Mutating a minibinder against a Gcp-like domain

The target is a Gcp-like domain-containing protein from the Patescibacteria group.

Target sequence: MFLLINTAEKGQVELALFDAERLEQKKYPAENRDVLTSVDDFLSSLGTSKDNIQGVMVVVGAGGFTSTRIATTIANGFAYARAIPVMGISIDQVPEAQKLIPALLFRPRGQYVSATYSGEPNIGKIEK

Starting binder: SFAGNLVLIQRIVFATVKANSGLSDEEQVRRASERVGEAVPGLDEEENKVLETFILLAIILNR

Predicted complex (target, then binder):
């Protein structure tokens, strides 16, 4: 199963758990501090172990700066802890999430969102 | 910066949480935050909030 984290809409988080044939989704009223709790509640409500997540998609480029950083941090944390692929997707790609599963599975483990997402040069800011 | 040091921060956080899993969640957060601050000084207020969320996730995933 694959997890989608979407914080693009203010005051809520949309979560989806899916494979190529089925998709379950739920929207939670959520401030930034609530996003992690909402992910935990969502997986528990569907009886899904965190070990059964094979990859994570996270929406980037559409939400507020802080909410996007929280969402990507959670997605990258899953990817690190479970050695699973992670990728950022645009808000426009959310309806196509199931079709993006092959692209997600192609991503090398150890590649995280923010620096390596889909080759976009968004990471060109100078940090040093 | 948090983003420029993501791999290092992840490594420190998960190692610290694993080594201190017998302590309270609050103490694990404090120790992991301290370790990250030693390795990646100068995180701003928003970056520290993101770091705290990440540490809490690491605690949950380590259980």
């Amino acid at each position: 199963m694959f997890l989608l984290i979407n914080t693009a809409e203010k005051g809520q988080v949309e979560l989806a758990l899916f494979d190529a044939e089925r998709l379950e989704q739920k929207k939670y009223p959520a401030e930034n501090r609530d996003v992690l709790t909402s992910v935990d509640d969502f997986l528990s409500s569907l009886g899904t172990s965190k070990d059964n997540i094979q990859g994570v998609m996270v929406v980037v480029g559409a939400g507020g700066f802080t909410s996007t950083r929280i969402a990507t941090t959670i997605a990258n944390g899953f990817a690190y802890a479970r050695a699973i692929p992670v990728m950022g997707i645009s808000i426009d790609q959310v309806p196509e999430a199931q079709k993006l599963i092959p692209a997600l599975l192609f991503r090398p483990r150890g590649q995280y969102v923010s620096a390596t997402y889909s080759g976009e040069p968004n990471i060109g800011k100078i940090e040093k | 910066s948090f983003a420029g040091n993501l791999v290092l921060i992840q490594r420190i956080v998960f190692a610290t949480v694993k080594a201190n899993s017998g302590l309270s969640d609050e103490e694990q957060v404090r120790r992991a935050s301290e370790r990250v601050g030693e390795a990646v000084p100068g995180l701003d207020e928003e970056e520290n909030k993101v770091l705290e969320t990440f540490i809490l996730l690491a605690i949950i995933l380590n259980r």

Every structure and outcome here comes from a model's prediction rather than an experiment.

With the starting binder as the reference, what follows from F to L at loop position 2, together with L to V at position 56 in helix 3? The pair is predicted to diminish binding. F2 only grazes target R69 and T73, and L56 grazes target L36. The new design cannot be placed reliably, and these light contacts do not explain why.

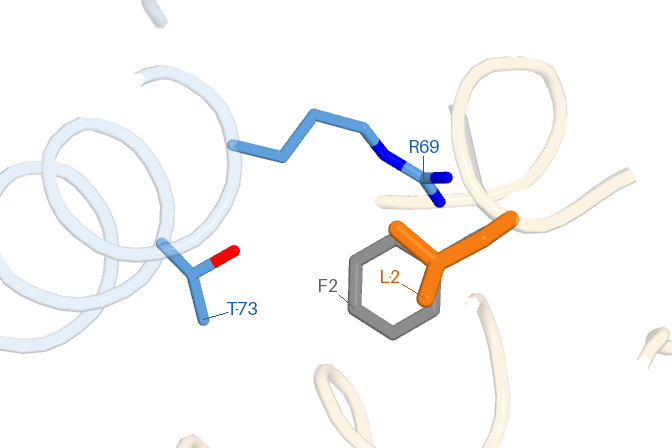
F to L at position 2, overlaid on the reference pose, with the old side chain gray, the new orange, and target R69 and T73 blue. These views use one predicted model apiece and draw its polar contacts as dashes; the description keeps to bonds found in a majority of the models.

What about V to W at position 50, in helix 3? The calculation disfavors it. Binder V50 rests against target R69, I70 and T73, whereas tryptophan yields no dependable pose. Its double ring is probably too bulky there.

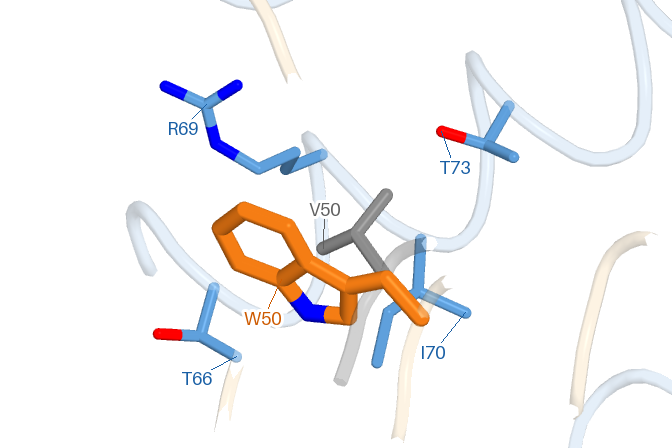
V to W at position 50, with target T66, R69, I70 and T73.

How does L to F at position 57, on the same helix, fare? It is predicted to be deleterious. L57 nestles among target L36, I74, G77 and F78, and with phenylalanine the binder's placement becomes uncertain. Both are hydrophobic, so shape likely matters.

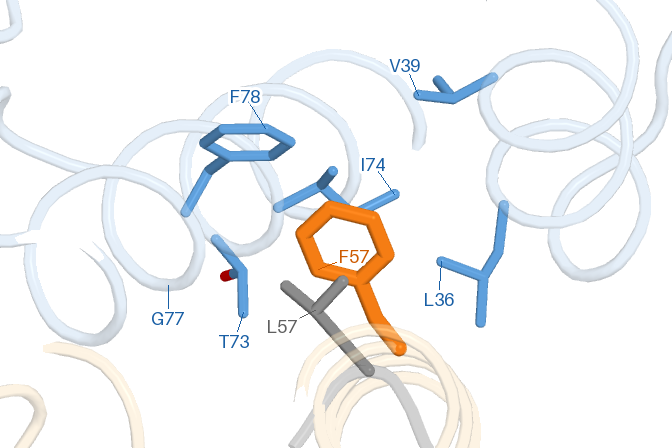
L to F at position 57, among target L36, I74, G77 and F78.

And L to Q at position 61, one turn along? This is disfavored too. L61 lies against target K50, F78, A81 and R82, while glutamine gives no convincing complex. A polar amide may be a poor partner for the largely nonpolar surface there.

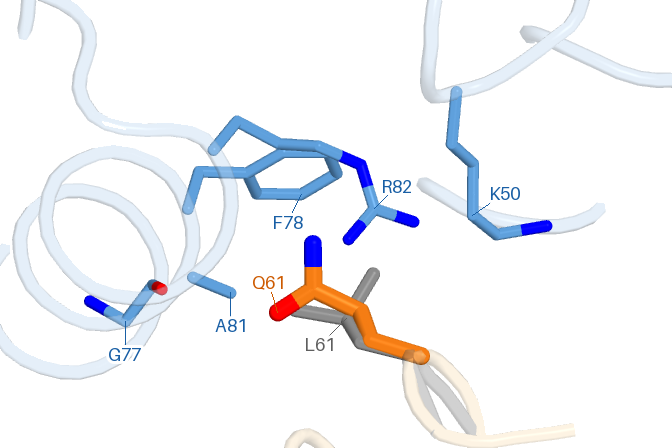
L to Q at position 61, overlaid on the reference pose beside target K50, F78, A81 and R82.

Back at position 57, what does L to D do? Predicted binding diminishes, and no trustworthy pose emerges. Aspartate would bury a charge beside target L36, I74 and F78, presumably at a cost leucine avoids. The starting binder remains the reference.

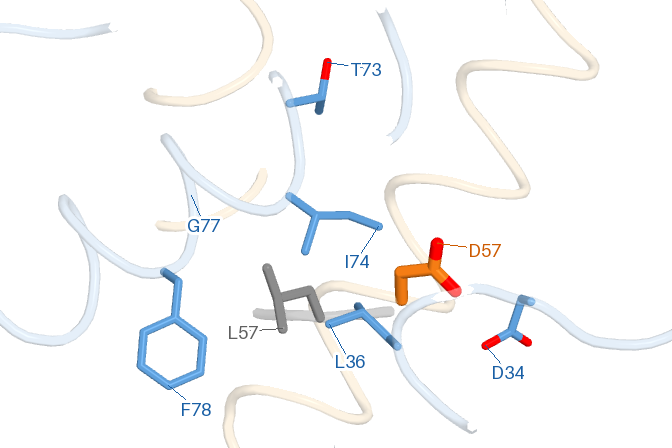
L to D at position 57, among target L36, I74 and F78.

What happens with K to M at position 49, also in helix 3? It is predicted to boost binding greatly, and this design becomes the reference. K49 has no lasting partner; M49 brushes target T66 and I70, while binder E46 gains packing against target F65 and T66. An uncharged chain may suit this edge better, though such light contact hardly explains so large an effect.

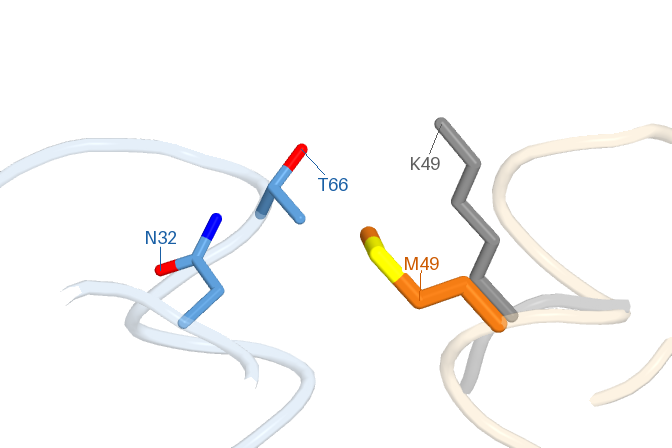
K to M at position 49, near target N32 and T66.

What if Q to F at position 10, in helix 1, accompanies T to M at position 53, in helix 3? The calculation strongly disfavors the pair. F10 adds target N76 and Y112 to glutamine's contact with Y80, and M53 keeps threonine's partners, target L36, I70 and I74. However, binder E47 loses its salt bridge to target R69, and binder V50 shifts from target I70 to R69. Helix 3 may be displaced, but neither mutation can be singled out.

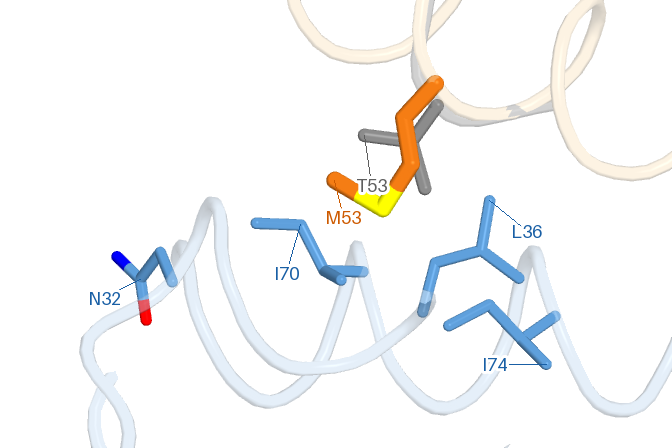
T to M at position 53, with target L36, I70 and I74.

How about F to D at position 2 with T to Y at position 53? Together they are predicted to be highly deleterious. F2 skims target R69 and T73, and T53 fits against target L36, I70 and I74; the new design has no credible pose. Tyrosine might crowd that patch, although the aspartate could also be responsible.

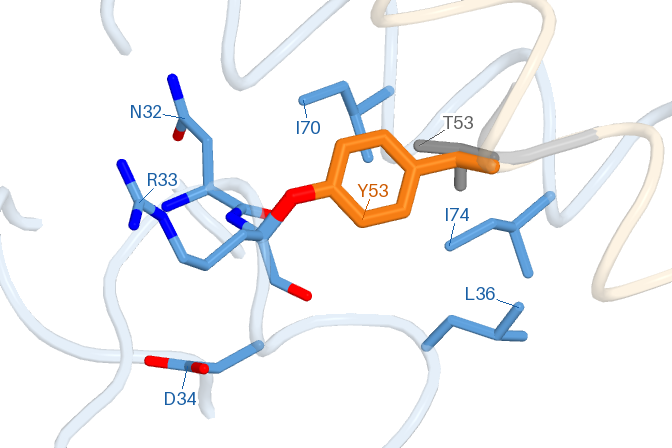
T to Y at position 53, with target R33, L36, I70 and I74.

What would you expect from L to V at position 61? Predicted binding falls sharply. In the reference, L61 touches target K50, F78, A81 and R82 and makes a backbone hydrogen bond with R82. Valine, perhaps too short to span this site, leaves the binding mode unresolved.

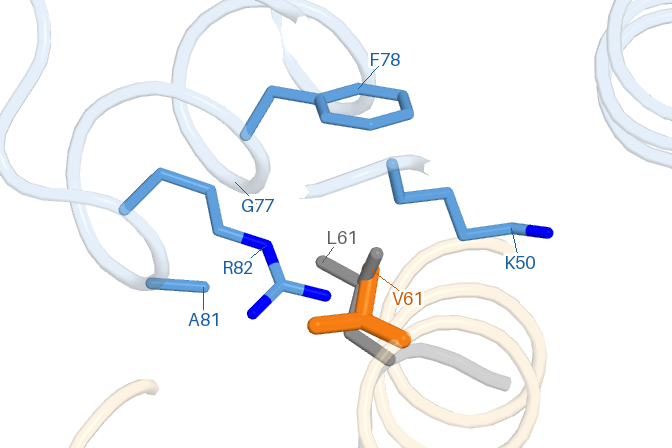
L to V at position 61, with target K50, F78, A81 and R82.

And L to I at the same position? It is strongly disfavored as well. I61 still meets target F78 and A81, but loses K50, R82 and the hydrogen bond. Since isoleucine matches leucine in size, branching next to the backbone seems to spoil the fit.

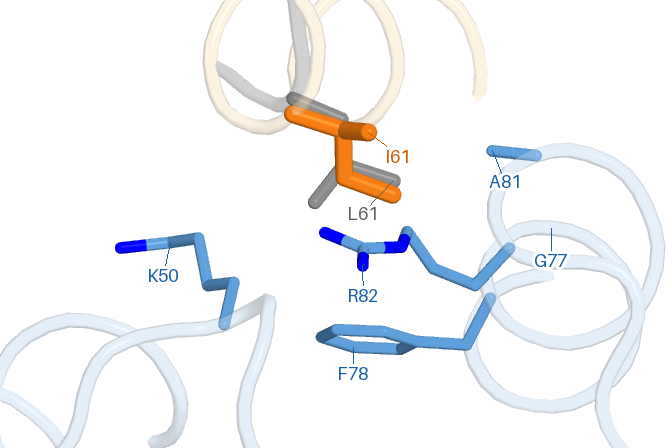
L to I at position 61, with target K50, F78, A81 and R82.

Over in helix 1, what comes of R to F at position 11? It is predicted to be neutral, so the reference stands. R11 leans on target Y80, which F11 only brushes, suggesting that this contact counts for little.

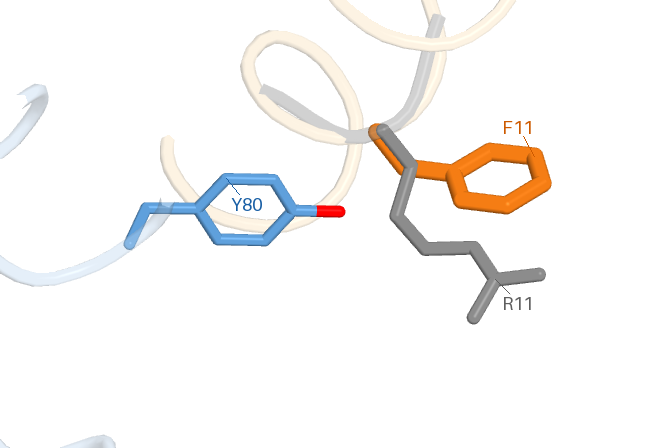
R to F at position 11, beside target Y80.

What about A to E at loop position 3, with E to V at position 46 in helix 3? The pair is predicted to be beneficial, and both mutations enter the reference. A3 has no regular partner, whereas E3 forms a salt bridge with target R69. V46 keeps packing against target T66 but gives up glutamate's hydrogen bond to it, along with the F65 contact and R69 salt bridge. Binder F2 settles onto target T73 as binder F54 leaves it, and M49 settles onto target R33 and I70. The loop apparently takes over a charge pairing, though the credit cannot be divided.

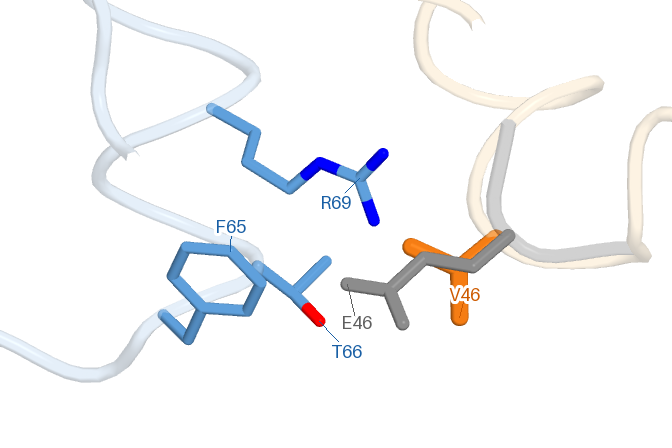
E to V at position 46, with target F65, T66 and R69.

How does F to L at position 54, in helix 3, compare? The calculation favors it, making it the new reference. F54 lies over target G77, while L54 meets T73 instead. Binder L6, F14 and I60 gain contacts with target N76, G77 and D40, respectively, while binder V50, T53 and L61 lose target R69, T73 and A81. The smaller side chain may let the helices seat more comfortably.

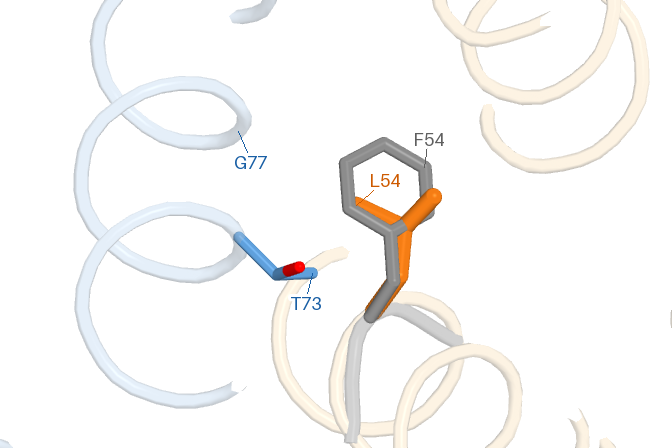
F to L at position 54, with target T73 and G77.

What does Q to M at position 10 do alone? Predicted binding hardly changes, and glutamine stays. Q10 touches target Y80, and M10 also reaches N76 and Y112. Extra contact need not make a better design.

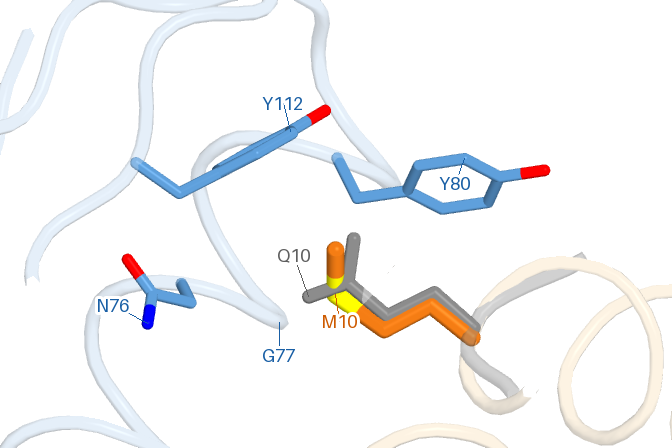
Q to M at position 10, with target N76, Y80 and Y112.

What of a charge reversal, R to E at position 11? It is predicted to be neutral and is not carried forward. R11 now only skims target Y80, while E11 rests against it. With phenylalanine also tolerated, the position appears permissive.

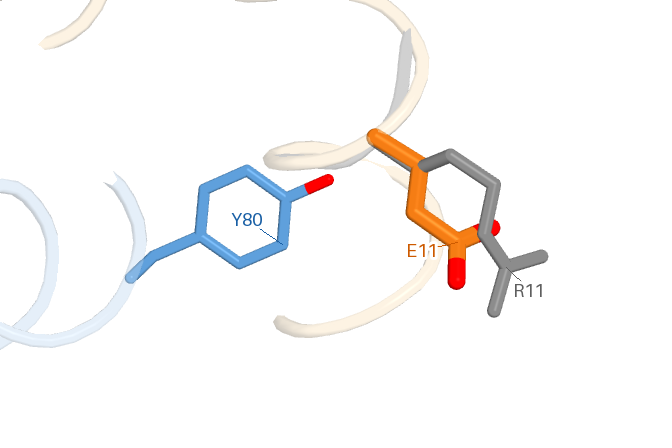
R to E at position 11, beside target Y80.

Where do E to R at position 3 and L to F at position 61 lead? They are predicted to diminish binding greatly. R3 loses the salt bridge to target R69 and merely grazes S114 and G124. F61 retains leucine's packing partners and adds target A81, but lacks the backbone hydrogen bond with R82. Binder F2, F14 and V50 also lose target T73, G77 and I70, respectively. Charge repulsion, the ring's bulk or both could be responsible.

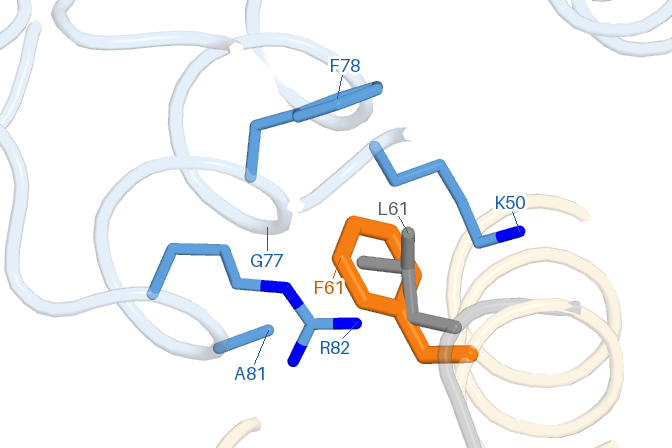
L to F at position 61, with target K50, F78, A81 and R82.

What follows from E to D at position 47, in helix 3? The calculation is indifferent, and the reference keeps glutamate. Either acid forms a salt bridge with target R69, and with aspartate binder V50 also regains contact with that arginine. Side-chain length seems to matter little here.

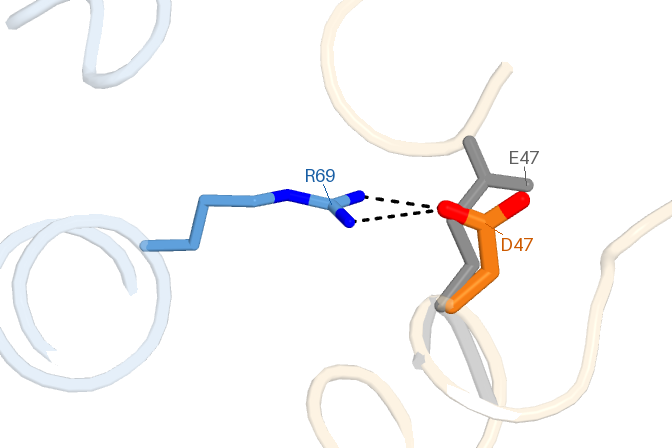
E to D at position 47, beside target R69.

The best design overall, strongly favored over the start, combines A to E at position 3, E to V at position 46, K to M at position 49 and F to L at position 54. Its interface is predicted with confidence.

Final binder: SFEGNLVLIQRIVFATVKANSGLSDEEQVRRASERVGEAVPGLDEVENMVLETLILLAIILNR

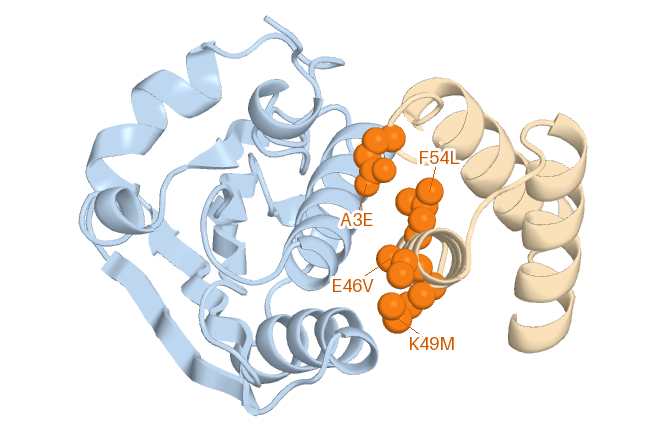
The final complex, with the target pale blue, the binder pale orange and side chains that differ from the start as orange spheres.

What, then, does this target want from a binder? The predictions favor a largely nonpolar helix 3 laid along target L36, I70, T73, I74 and F78. They prefer leucine at binder positions 57 and 61 to every replacement tried, leucine to phenylalanine at 54, compact valine to tryptophan at 50, and methionine to lysine at 49. Threonine suits position 53, although larger residues appear there only alongside other mutations.

Around this core, the favored design sets L6, V7, Q10 and F14 against the target surface around Y80 and Y112, and V46 against target T66. Acidic side chains meet the target's arginines: E3 and E47 pair with R69, and E52 with R33. Binder positions 10, 11 and 47 tolerate some variation. The predictions argue against large aromatic rings in the core, a buried charge at 57, and a polar or beta-branched side chain at 61.